Interviewer: The target is the VRR-NUC domain-containing protein from Paracoccus homiensis: MWRGRAGRRGRSPSGTKRRADLEGPIQRAVVDRLRFELPGAIVHHSPNEVPLDGEDVRAAIAKAKRNGMVPGFPDVVVVLACRPVTLFFEVKAEGGRETKAQRKLREAATSAGHLWAVVRSQTEAVACLDAWGIDRRGVTRT

The starting nanobody, numbered sequentially along its chain, is: EVQLVESGGGLVQAGGSLRLSCVASGIDIRTSTMAWYRQPPGNERDWVATIGGDRTLYADSVKGRFTVSRDNAKNTLYLQMNSLEPEDTATYYCWDLDDSIWGQGTLVTVSS

Modelled complex:
């Protein structure tokens, strides 16, 4: 069940682990909202985390890449029912930025005609749909 | 670092015109998808217009009255607003969709 309580802002010495904790609820809200707005679309969360327990970090990443993991792949992928375009959403907490790997993928995806955005809330994801002219529940764009 | 700064807002009478500017730094607007949004008093932000690549798109409520354009040499996005109505009263924001960066907004008040 989705909780409606506002998230707490935390300061963390490393930031990476704490930001991933903050991004999970945002990502779930984004997925839920996109499924509501786009009832015929496939909305998929890409599990990008590499399990690190009991393994060297470099070895774990190398194994994931050998199995087909693409560094920087976006958190949410949307396949539209009626258009031959894929939407990619990278979910970031406040202050989060795209990595170099993410930027390379964004350039490749957008050059191929797909749509990519960084979003910090489910409301921003809906804003992207509108700005891209994508029809959504009760709203038709031309 | 990406920054967007809107300007050009103010008080204008119904039927009047106003041009808003959004100066970008840290990105090249030629390769970015940029949009204008507005937030009427007490309401959520509404999409106004998008420019990206070769495409421009407009919300139905502003189509024919507003024009989005850009000056690549000045790295500046413009919104030309004509035939303004009191319903156009809002804080106007530019947004870089690629980086999820918003400007601070510029207030437009249209008096009857």
């Amino acid at each position: 069940m989705w909780r409606g309580r506002a998230g707490r802002r935390g300061r963390s010495p490393s930031g990476t682990k704490r930001r991933a904790d903050l991004e999970g609820p945002i990502q779930r809200a984004v997925v839920d909202r996109l499924r509501f707005e786009l009832p015929g679309a496939i909305v998929h969360h890409s599990p990008n985390e590499v399990p690190l327990d009991g393994e060297d970090v470099r070895a774990a990443i190398a194994k994931a890449k050998r199995n087909g993991m693409v560094p920087g792949f976006p958190d949410v992928v949307v396949v539209l029912a009626c258009r031959p375009v894929t939407l990619f959403f990278e979910v970031k907490a406040e202050g989060g930025r795209e990595t170099k790997a993410q930027r390379k993928l964004r350039e490749a995806a957008t050059s191929a005609g797909h749509l990519w955005a960084v979003v910090r809330s489910q409301t921003e994801a809906v804003a992207c749909l509108d700005a891209w002219g994508i029809d959504r529940r009760g709203v038709t764009r031309t | 670092e990406v920054q967007l700064v809107e300007s050009g807002g103010g008080l204008v009478q119904a039927g009047g015109s106003l041009r808003l500017s959004c100066v970008a730094s840290g990105i090249d607007i030629r390769t970015s998808t940029m949009a204008w949004y507005r937030q009427p008093p007490g309401n959520e932000r509404d999409w106004v217009a998008t420019i990206g690549g070769d495409r421009t798109l407009y919300a139905d409520s502003v189509k024919g009255r507003f024009t989005v354009s850009r000056d690549n040499a000045k790295n500046t996005l413009y919104l030309q607003m004509n035939s303004l109505e009191p319903e156009d009263t809002a804080t106007y924001y530019c947004w870089d969709l690629d980086d999820s960066i918003w400007g601070q907004g510029t207030l437009v008040t249209v008096s009857s």

Designer: All structures and binding outcomes here are computed predictions, not experimental measurements.

Interviewer: Does G52R/D99N improve complementarity at the interface with the target?

Designer: Yes, predicted binding improves. In the binder's CDR2, Gly52 has no consistent partner, whereas Arg52 rests against target Leu115. In CDR3, Asp99 sits near the target's negatively charged Glu98, and neutral Asn99 just grazes target Arg106. Added packing or reduced repulsion could explain the gain, but the two arrive together. Both substitutions are carried forward.

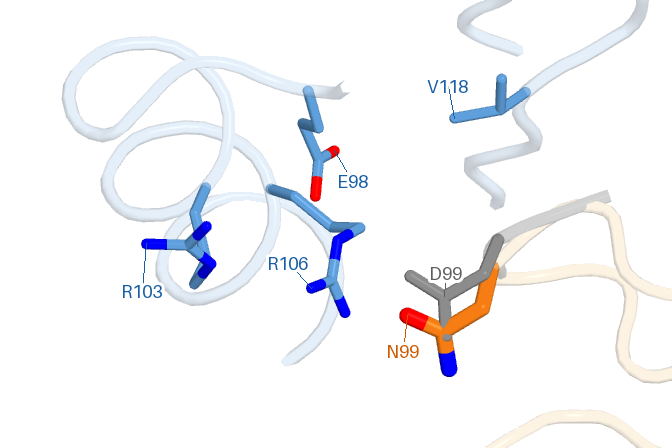
D99N is shown with the old side chain in gray, the new one in orange, and target Glu98, Arg103, Arg106 and Val118 in blue. The close-ups each come from a single predicted structure, whose polar contacts are dashed; only those that persist from model to model count as bonds in the text.

Interviewer: Is complex formation favoured or disfavoured by L57F?

Designer: Strongly disfavoured in the prediction. Leu57, in CDR2, lightly brushes target Ala131, Trp132 and Gly133. With phenylalanine, the binder cannot be placed reliably. The rigid ring may not fit there, though such light contacts hardly explain so large a loss. Leu57 stays.

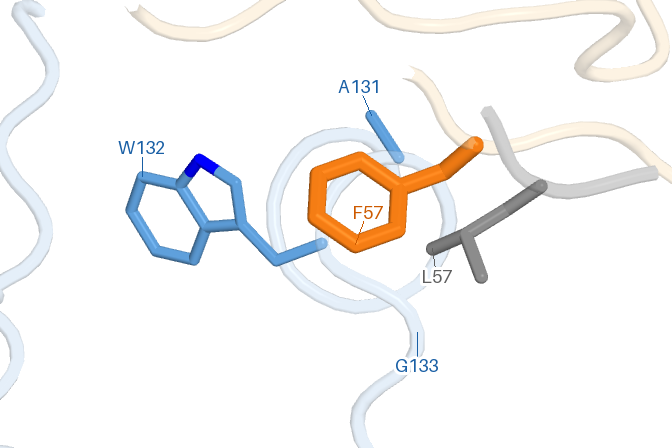
L57F is shown beside target Ala131, Trp132 and Gly133.

Interviewer: Does binding survive W95M intact?

Designer: No, it is predicted to weaken sharply. Trp95, in CDR3, lies across Glu124, Ala127 and Cys128 on a target helix, and the methionine variant yields no dependable complex. A flexible, narrow side chain probably cannot replace the broad face of tryptophan, which is retained.

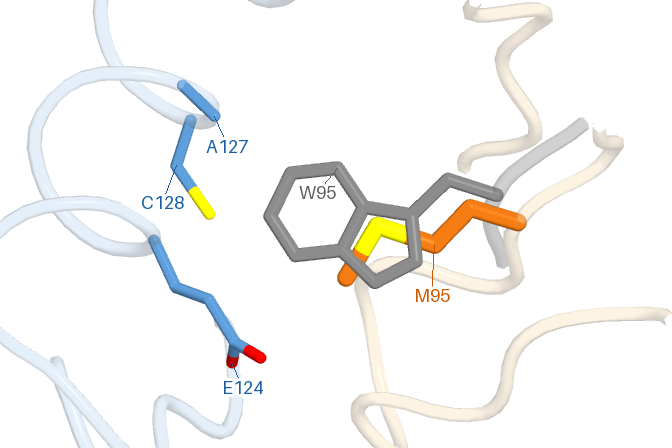
W95M is shown with target Glu124, Ala127 and Cys128.

Interviewer: Is W95H likely to strengthen binding?

Designer: No, it is expected to weaken it. His95 keeps none of tryptophan's steady contacts with the helix, and binder Ser100 loses its hydrogen bond to the backbone of target Val118. Histidine is aromatic but smaller and more polar, which suggests that a ring alone is insufficient. Trp95 stays.

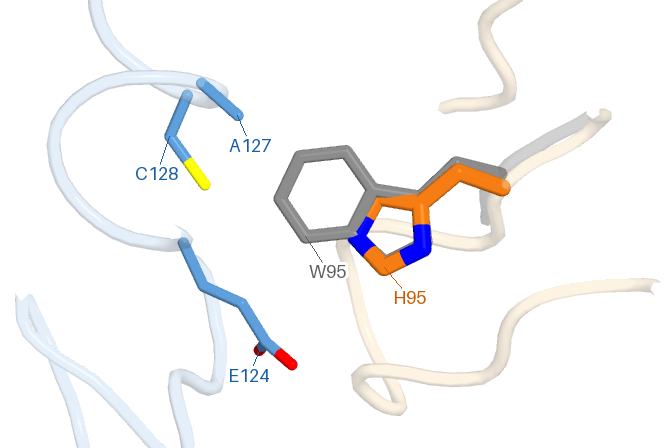
W95H is shown with target Glu124, Ala127 and Cys128.

Interviewer: Does T33I, in CDR1, improve the fit to the target?

Designer: No, modelled binding worsens. Either residue only skims target Trp132, but with isoleucine the binder shifts. Its Asp98 gains a backbone hydrogen bond to target Arg106, while its Trp95 and Leu97 lose packing against target Glu124 and Cys128, respectively. The extra bulk may unsettle CDR3, and Thr33 is kept.

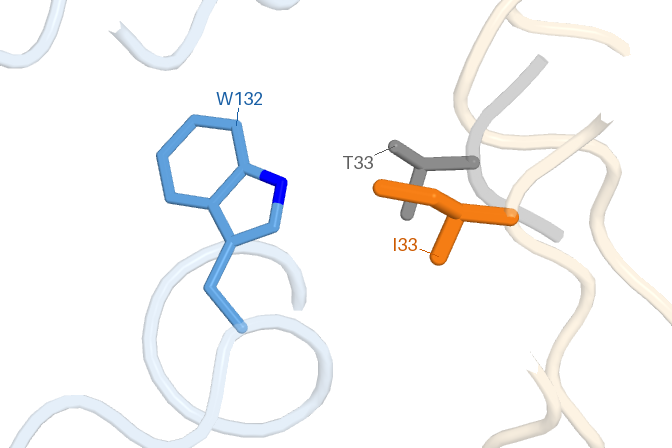
T33I is shown next to target Trp132.

Interviewer: Does S100V favour or disfavour complex formation?

Designer: It is predicted to disfavour it heavily. Ser100, in CDR3, nestles against target Val118 and hydrogen-bonds to its backbone. With valine, no trustworthy arrangement emerges. Valine removes the hydroxyl and adds a branch near the main chain, and either could spoil a close polar fit. Ser100 remains.

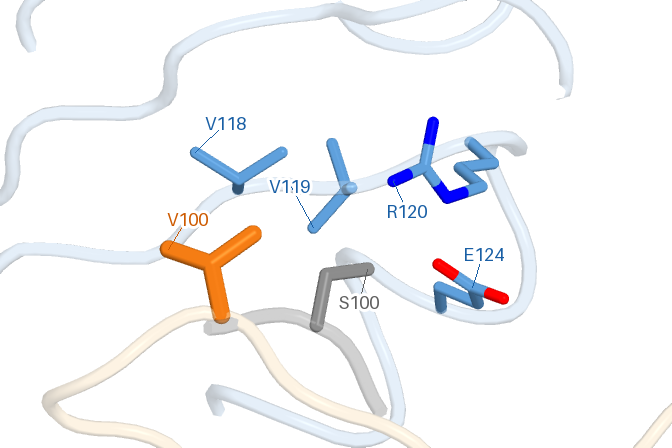
S100V is shown with target Val118, Val119, Arg120 and Glu124.

Interviewer: Does binding come through R52T/L97W intact?

Designer: No, computed binding is far weaker. In the best design so far, Arg52 meets target Leu115, while Leu97 in CDR3 tucks against target Cys128, Ala131 and Trp132 and pairs backbones with target Val118. The variant has no reliable placement. Tryptophan may overfill leucine's space, but this round cannot separate the substitutions. Neither is kept.

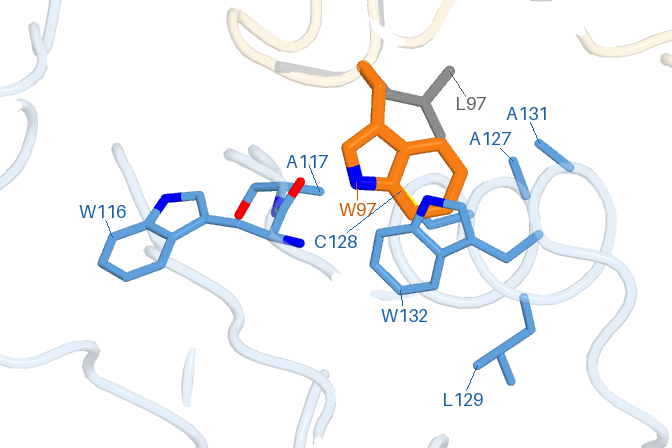
L97W is shown with the variant laid onto the earlier design's pose, among target residues including Trp116, Cys128, Ala131 and Trp132.

Interviewer: Is S32Y likely to strengthen binding?

Designer: Yes, the prediction is for stronger binding. Ser32, in CDR1, makes no lasting contact, whereas Tyr32 reaches target Arg106, lying against it and forming a hydrogen bond. Tyrosine suits arginine because it offers both a flat ring and a polar tip. Y32 joins the best design so far.

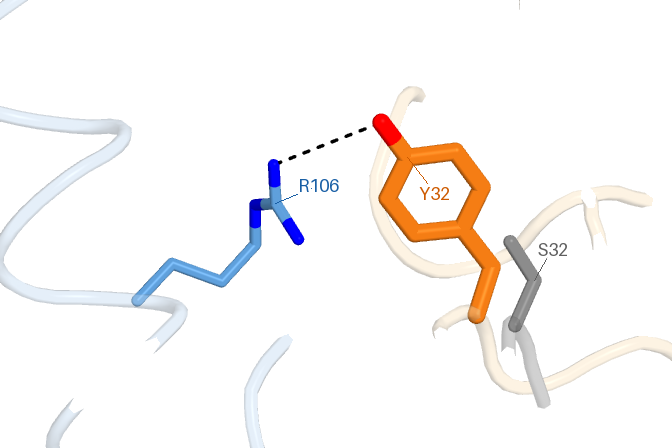
S32Y is shown beside target Arg106.

Interviewer: Does T33F/N99E improve complementarity?

Designer: No, predicted binding worsens greatly. Phe33 trades a faint touch on target Trp132 for packing against target Leu115. Glu99 replaces asparagine's glancing contacts with a salt bridge to target Arg106, but returns negative charge near target Glu98. Meanwhile, binder Tyr32 and Arg52 lose their packing, and binder Leu97 loses its backbone bond to target Val118. Crowding and repulsion may both contribute, and the pair is dropped.

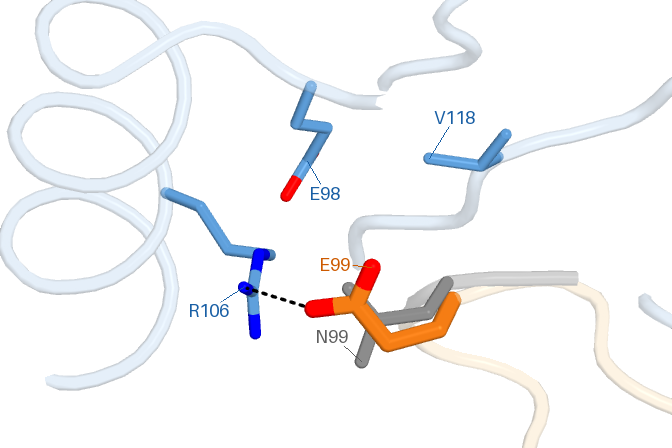
N99E is shown with target Glu98, Arg106 and Val118.

Interviewer: Is complex formation favoured or disfavoured by D98Y?

Designer: Favoured, according to the prediction. The binder's Asp98, in CDR3, contacts target Arg106 and forms a salt bridge with it. Tyr98 gives up that bridge but spreads across target Arg106, Thr110 and Trp116. The broader contact seems to outweigh both the lost charge pair and the loss of binder Tyr32's packing against Arg106. Tyr98 is carried forward.

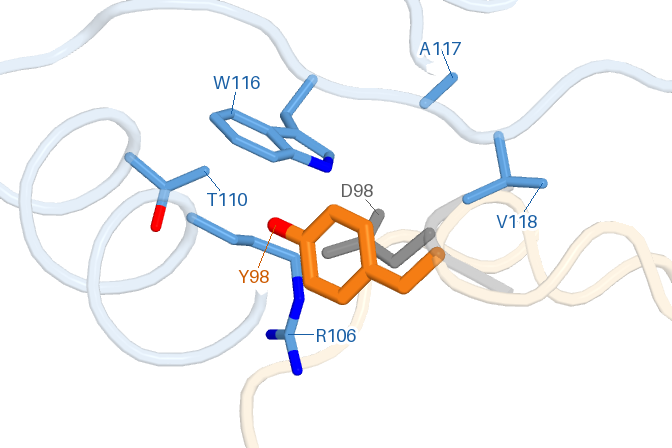
D98Y is shown with target Arg106, Thr110, Trp116, Ala117 and Val118.

Interviewer: Does binding survive N99Y intact?

Designer: No, modelled binding weakens. Both residues use their backbone to hydrogen-bond to target Arg120, so the contacts do not explain the decline. The binder keeps Asn99.

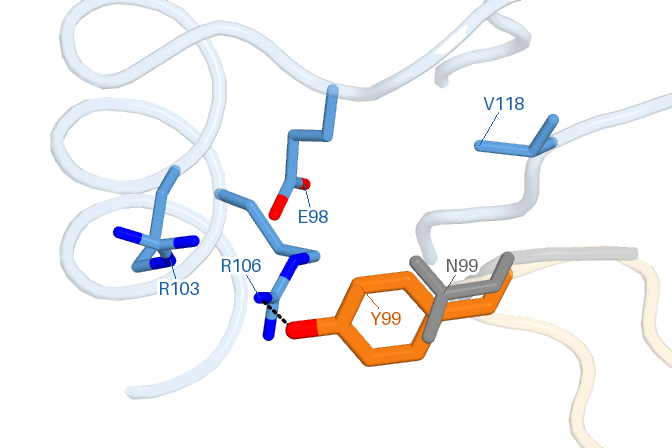
N99Y is shown near target Glu98, Arg103, Arg106 and Val118.

Interviewer: Is L97M/Y98E likely to strengthen binding?

Designer: No, it is expected to weaken it considerably. Met97 preserves leucine's backbone bond to target Val118 and its packing against target Cys128 and Trp132, and adds Ala131. Glu98 still meets target Arg106 but loses tyrosine's contacts with Thr110 and Trp116. That lost surface is a plausible cause, although methionine may share the blame. Neither is kept.

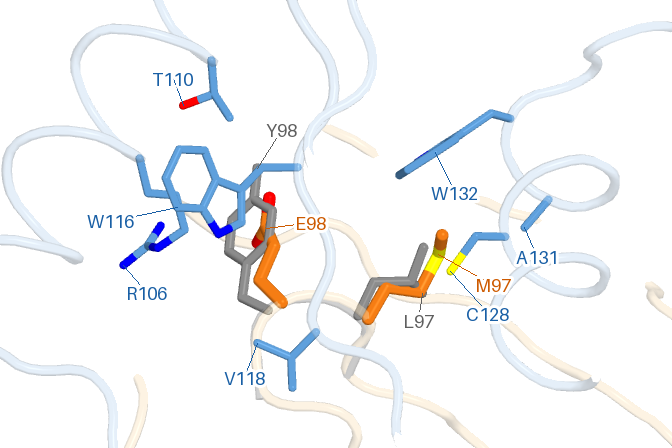
L97M/Y98E is shown with target residues including Arg106, Thr110, Trp116, Cys128 and Trp132.

Interviewer: Does T50V/R52I, in CDR2, make the interface more complementary?

Designer: No, computed binding is much worse. Val50 sits against target Ala131 as threonine does, but lacks the hydroxyl to hydrogen-bond to its backbone. Ile52 only grazes target Leu115 and Trp132, where arginine has firm contact with Leu115. Either loss could matter, and both substitutions are discarded.

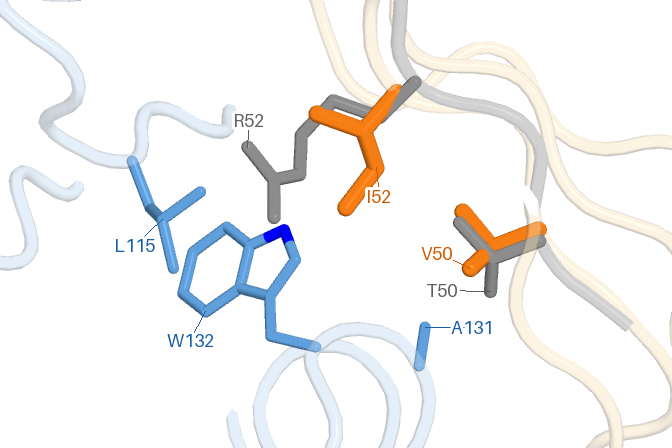
T50V/R52I is shown with target Leu115, Ala131 and Trp132.

Interviewer: Is complex formation favoured or disfavoured by R55T?

Designer: Neither; predicted formation is about the same. Neither arginine nor threonine at this CDR2 position holds a steady contact with the target, which probably explains the tolerance. Arg55 stays.

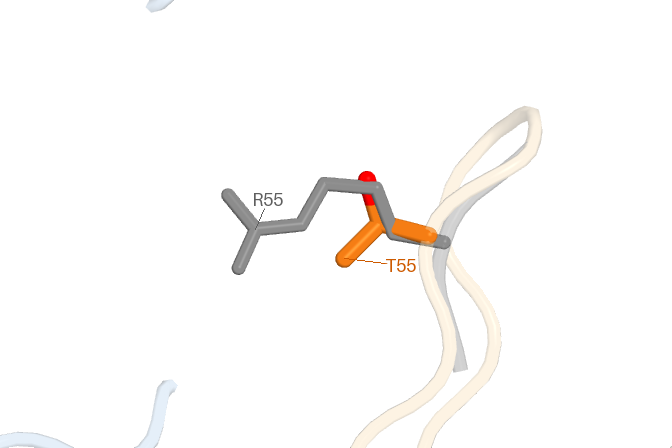
R55T is shown with no target residue close enough to be drawn.

Interviewer: Does binding hold up under L97F?

Designer: No, it is predicted to fall steeply. Phe97 keeps the backbone bond to target Val118 and the packing against Cys128 and Trp132, and adds target Ala117 and Ala131. Binder Ser100 regains its bond to the Val118 backbone, but binder Trp95 comes off target Ala127. The ring may disturb its neighbour's fit, though the contacts leave the size of the loss unexplained. Leu97 is retained.

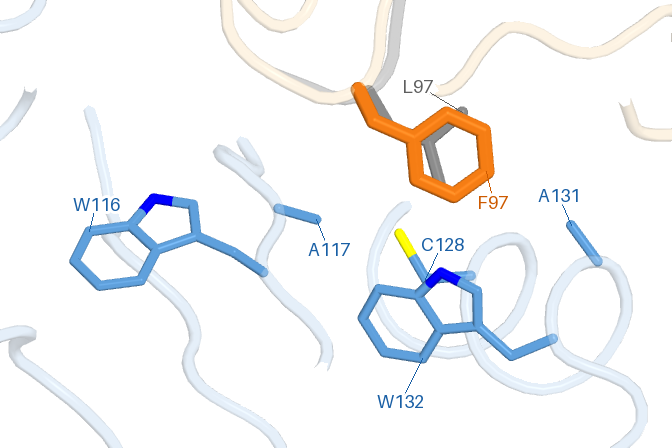
L97F is shown among target Trp116, Ala117, Cys128, Ala131 and Trp132.

Interviewer: Is R52M likely to strengthen binding?

Designer: No, it is predicted to be roughly neutral, and Arg52 stays. Met52 only brushes target Leu115 and Trp132, so arginine's charge and firmer packing appear dispensable. Isoleucine makes similarly light contacts, which hints that the loss with T50V/R52I comes from removing the binder's Thr50 hydroxyl, although T50V is not tested alone.

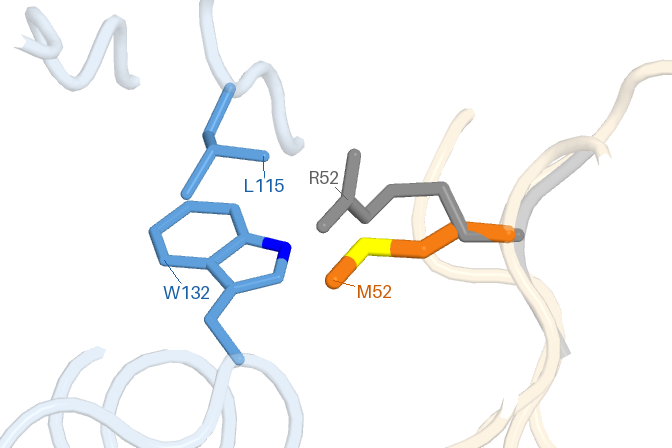
R52M is shown beside target Leu115 and Trp132.

Interviewer: Does L97Y improve complementarity with the target?

Designer: No, modelled binding deteriorates badly. Leucine fits against target Cys128 and Trp132, whereas the tyrosine variant finds no convincing position on the target. A large ring with a polar hydroxyl probably suits this nonpolar recess poorly. Leu97 stays.

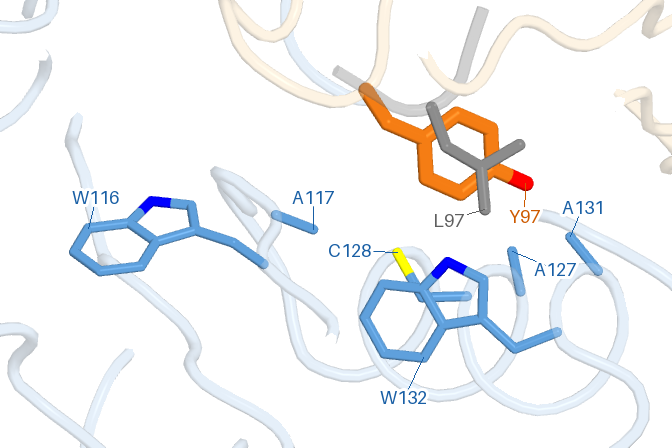
L97Y is shown among target Trp116, Ala117, Ala127, Cys128, Ala131 and Trp132.

Interviewer: Does L97P/S100N favour or disfavour the complex?

Designer: It is predicted to disfavour it. Pro97 keeps the backbone bond to target Val118 but loses the packing against Cys128 and Trp132. Asn100 retains contact with target Val118 and Glu124 and adds a bond to the Val118 backbone, yet lets go of target Arg120, as does binder Asn99. Binder Tyr98 gains a hydrogen bond to target Arg106. The new bonds apparently do not repay the losses, which cannot be assigned to one substitution. Neither is kept.

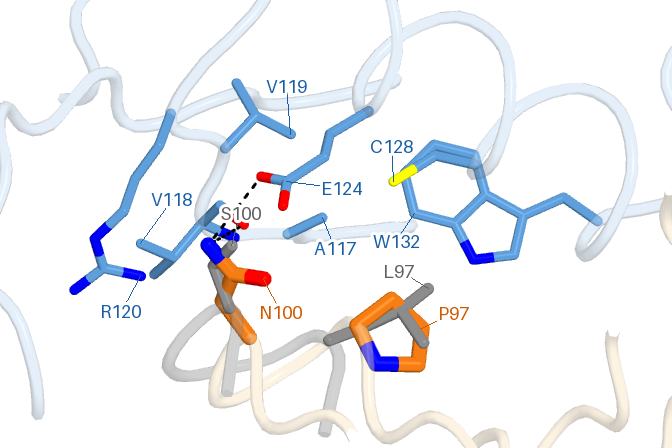
L97P/S100N is shown with target residues including Val118, Arg120, Glu124, Cys128 and Trp132.

Interviewer: Which design is best overall?

Designer: The one carrying S32Y/G52R/D98Y/D99N. It is predicted to bind far better than the starting nanobody, with a confidently modelled interface. Its sequence is: EVQLVESGGGLVQAGGSLRLSCVASGIDIRTYTMAWYRQPPGNERDWVATIRGDRTLYADSVKGRFTVSRDNAKNTLYLQMNSLEPEDTATYYCWDLYNSIWGQGTLVTVSS

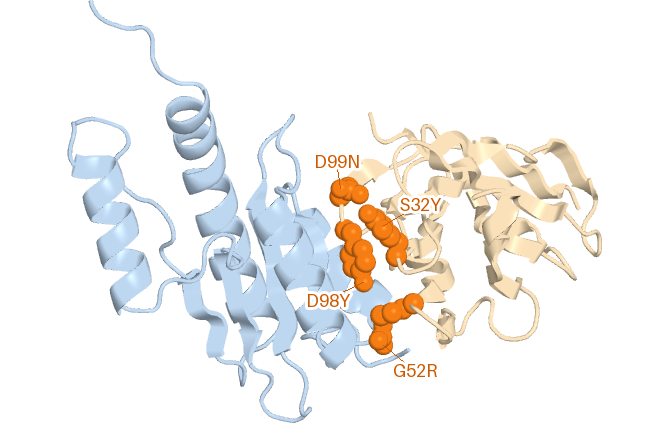
The whole final complex is shown with the target in pale blue, the binder in pale orange, and side chains that differ from the start as orange spheres.

Interviewer: What does this target want from a binder?

Designer: The predictions favour a CDR3 that fits closely against the target's Glu124 to Trp132 helix and the strand around Val118. On the binder, that means a broad tryptophan at 95, leucine at 97 and a small, polar serine at 100, with backbone hydrogen bonds to target Val118 and Arg120. Near target Arg106, they favour tyrosine at binder positions 32 and 98, the latter even over a salt bridge. Neutral asparagine at 99 fares better than tyrosine and avoids placing an acid near target Glu98.

The binder's framework supports this: Tyr37 meets target Ala127, Trp47 covers target Asp130 and Ala131, Asp60 touches target Thr142, and Trp102 hydrogen-bonds to target Glu124. In CDR2, the Thr50 hydroxyl looks worth keeping, while position 52 tolerates methionine and 55 tolerates threonine.

The predictions argue against aromatic rings at binder position 97, smaller replacements for Trp95 and valine at 100. They also discourage extra bulk at 33 and 57, where light contact with the target does not seem to mean spare room.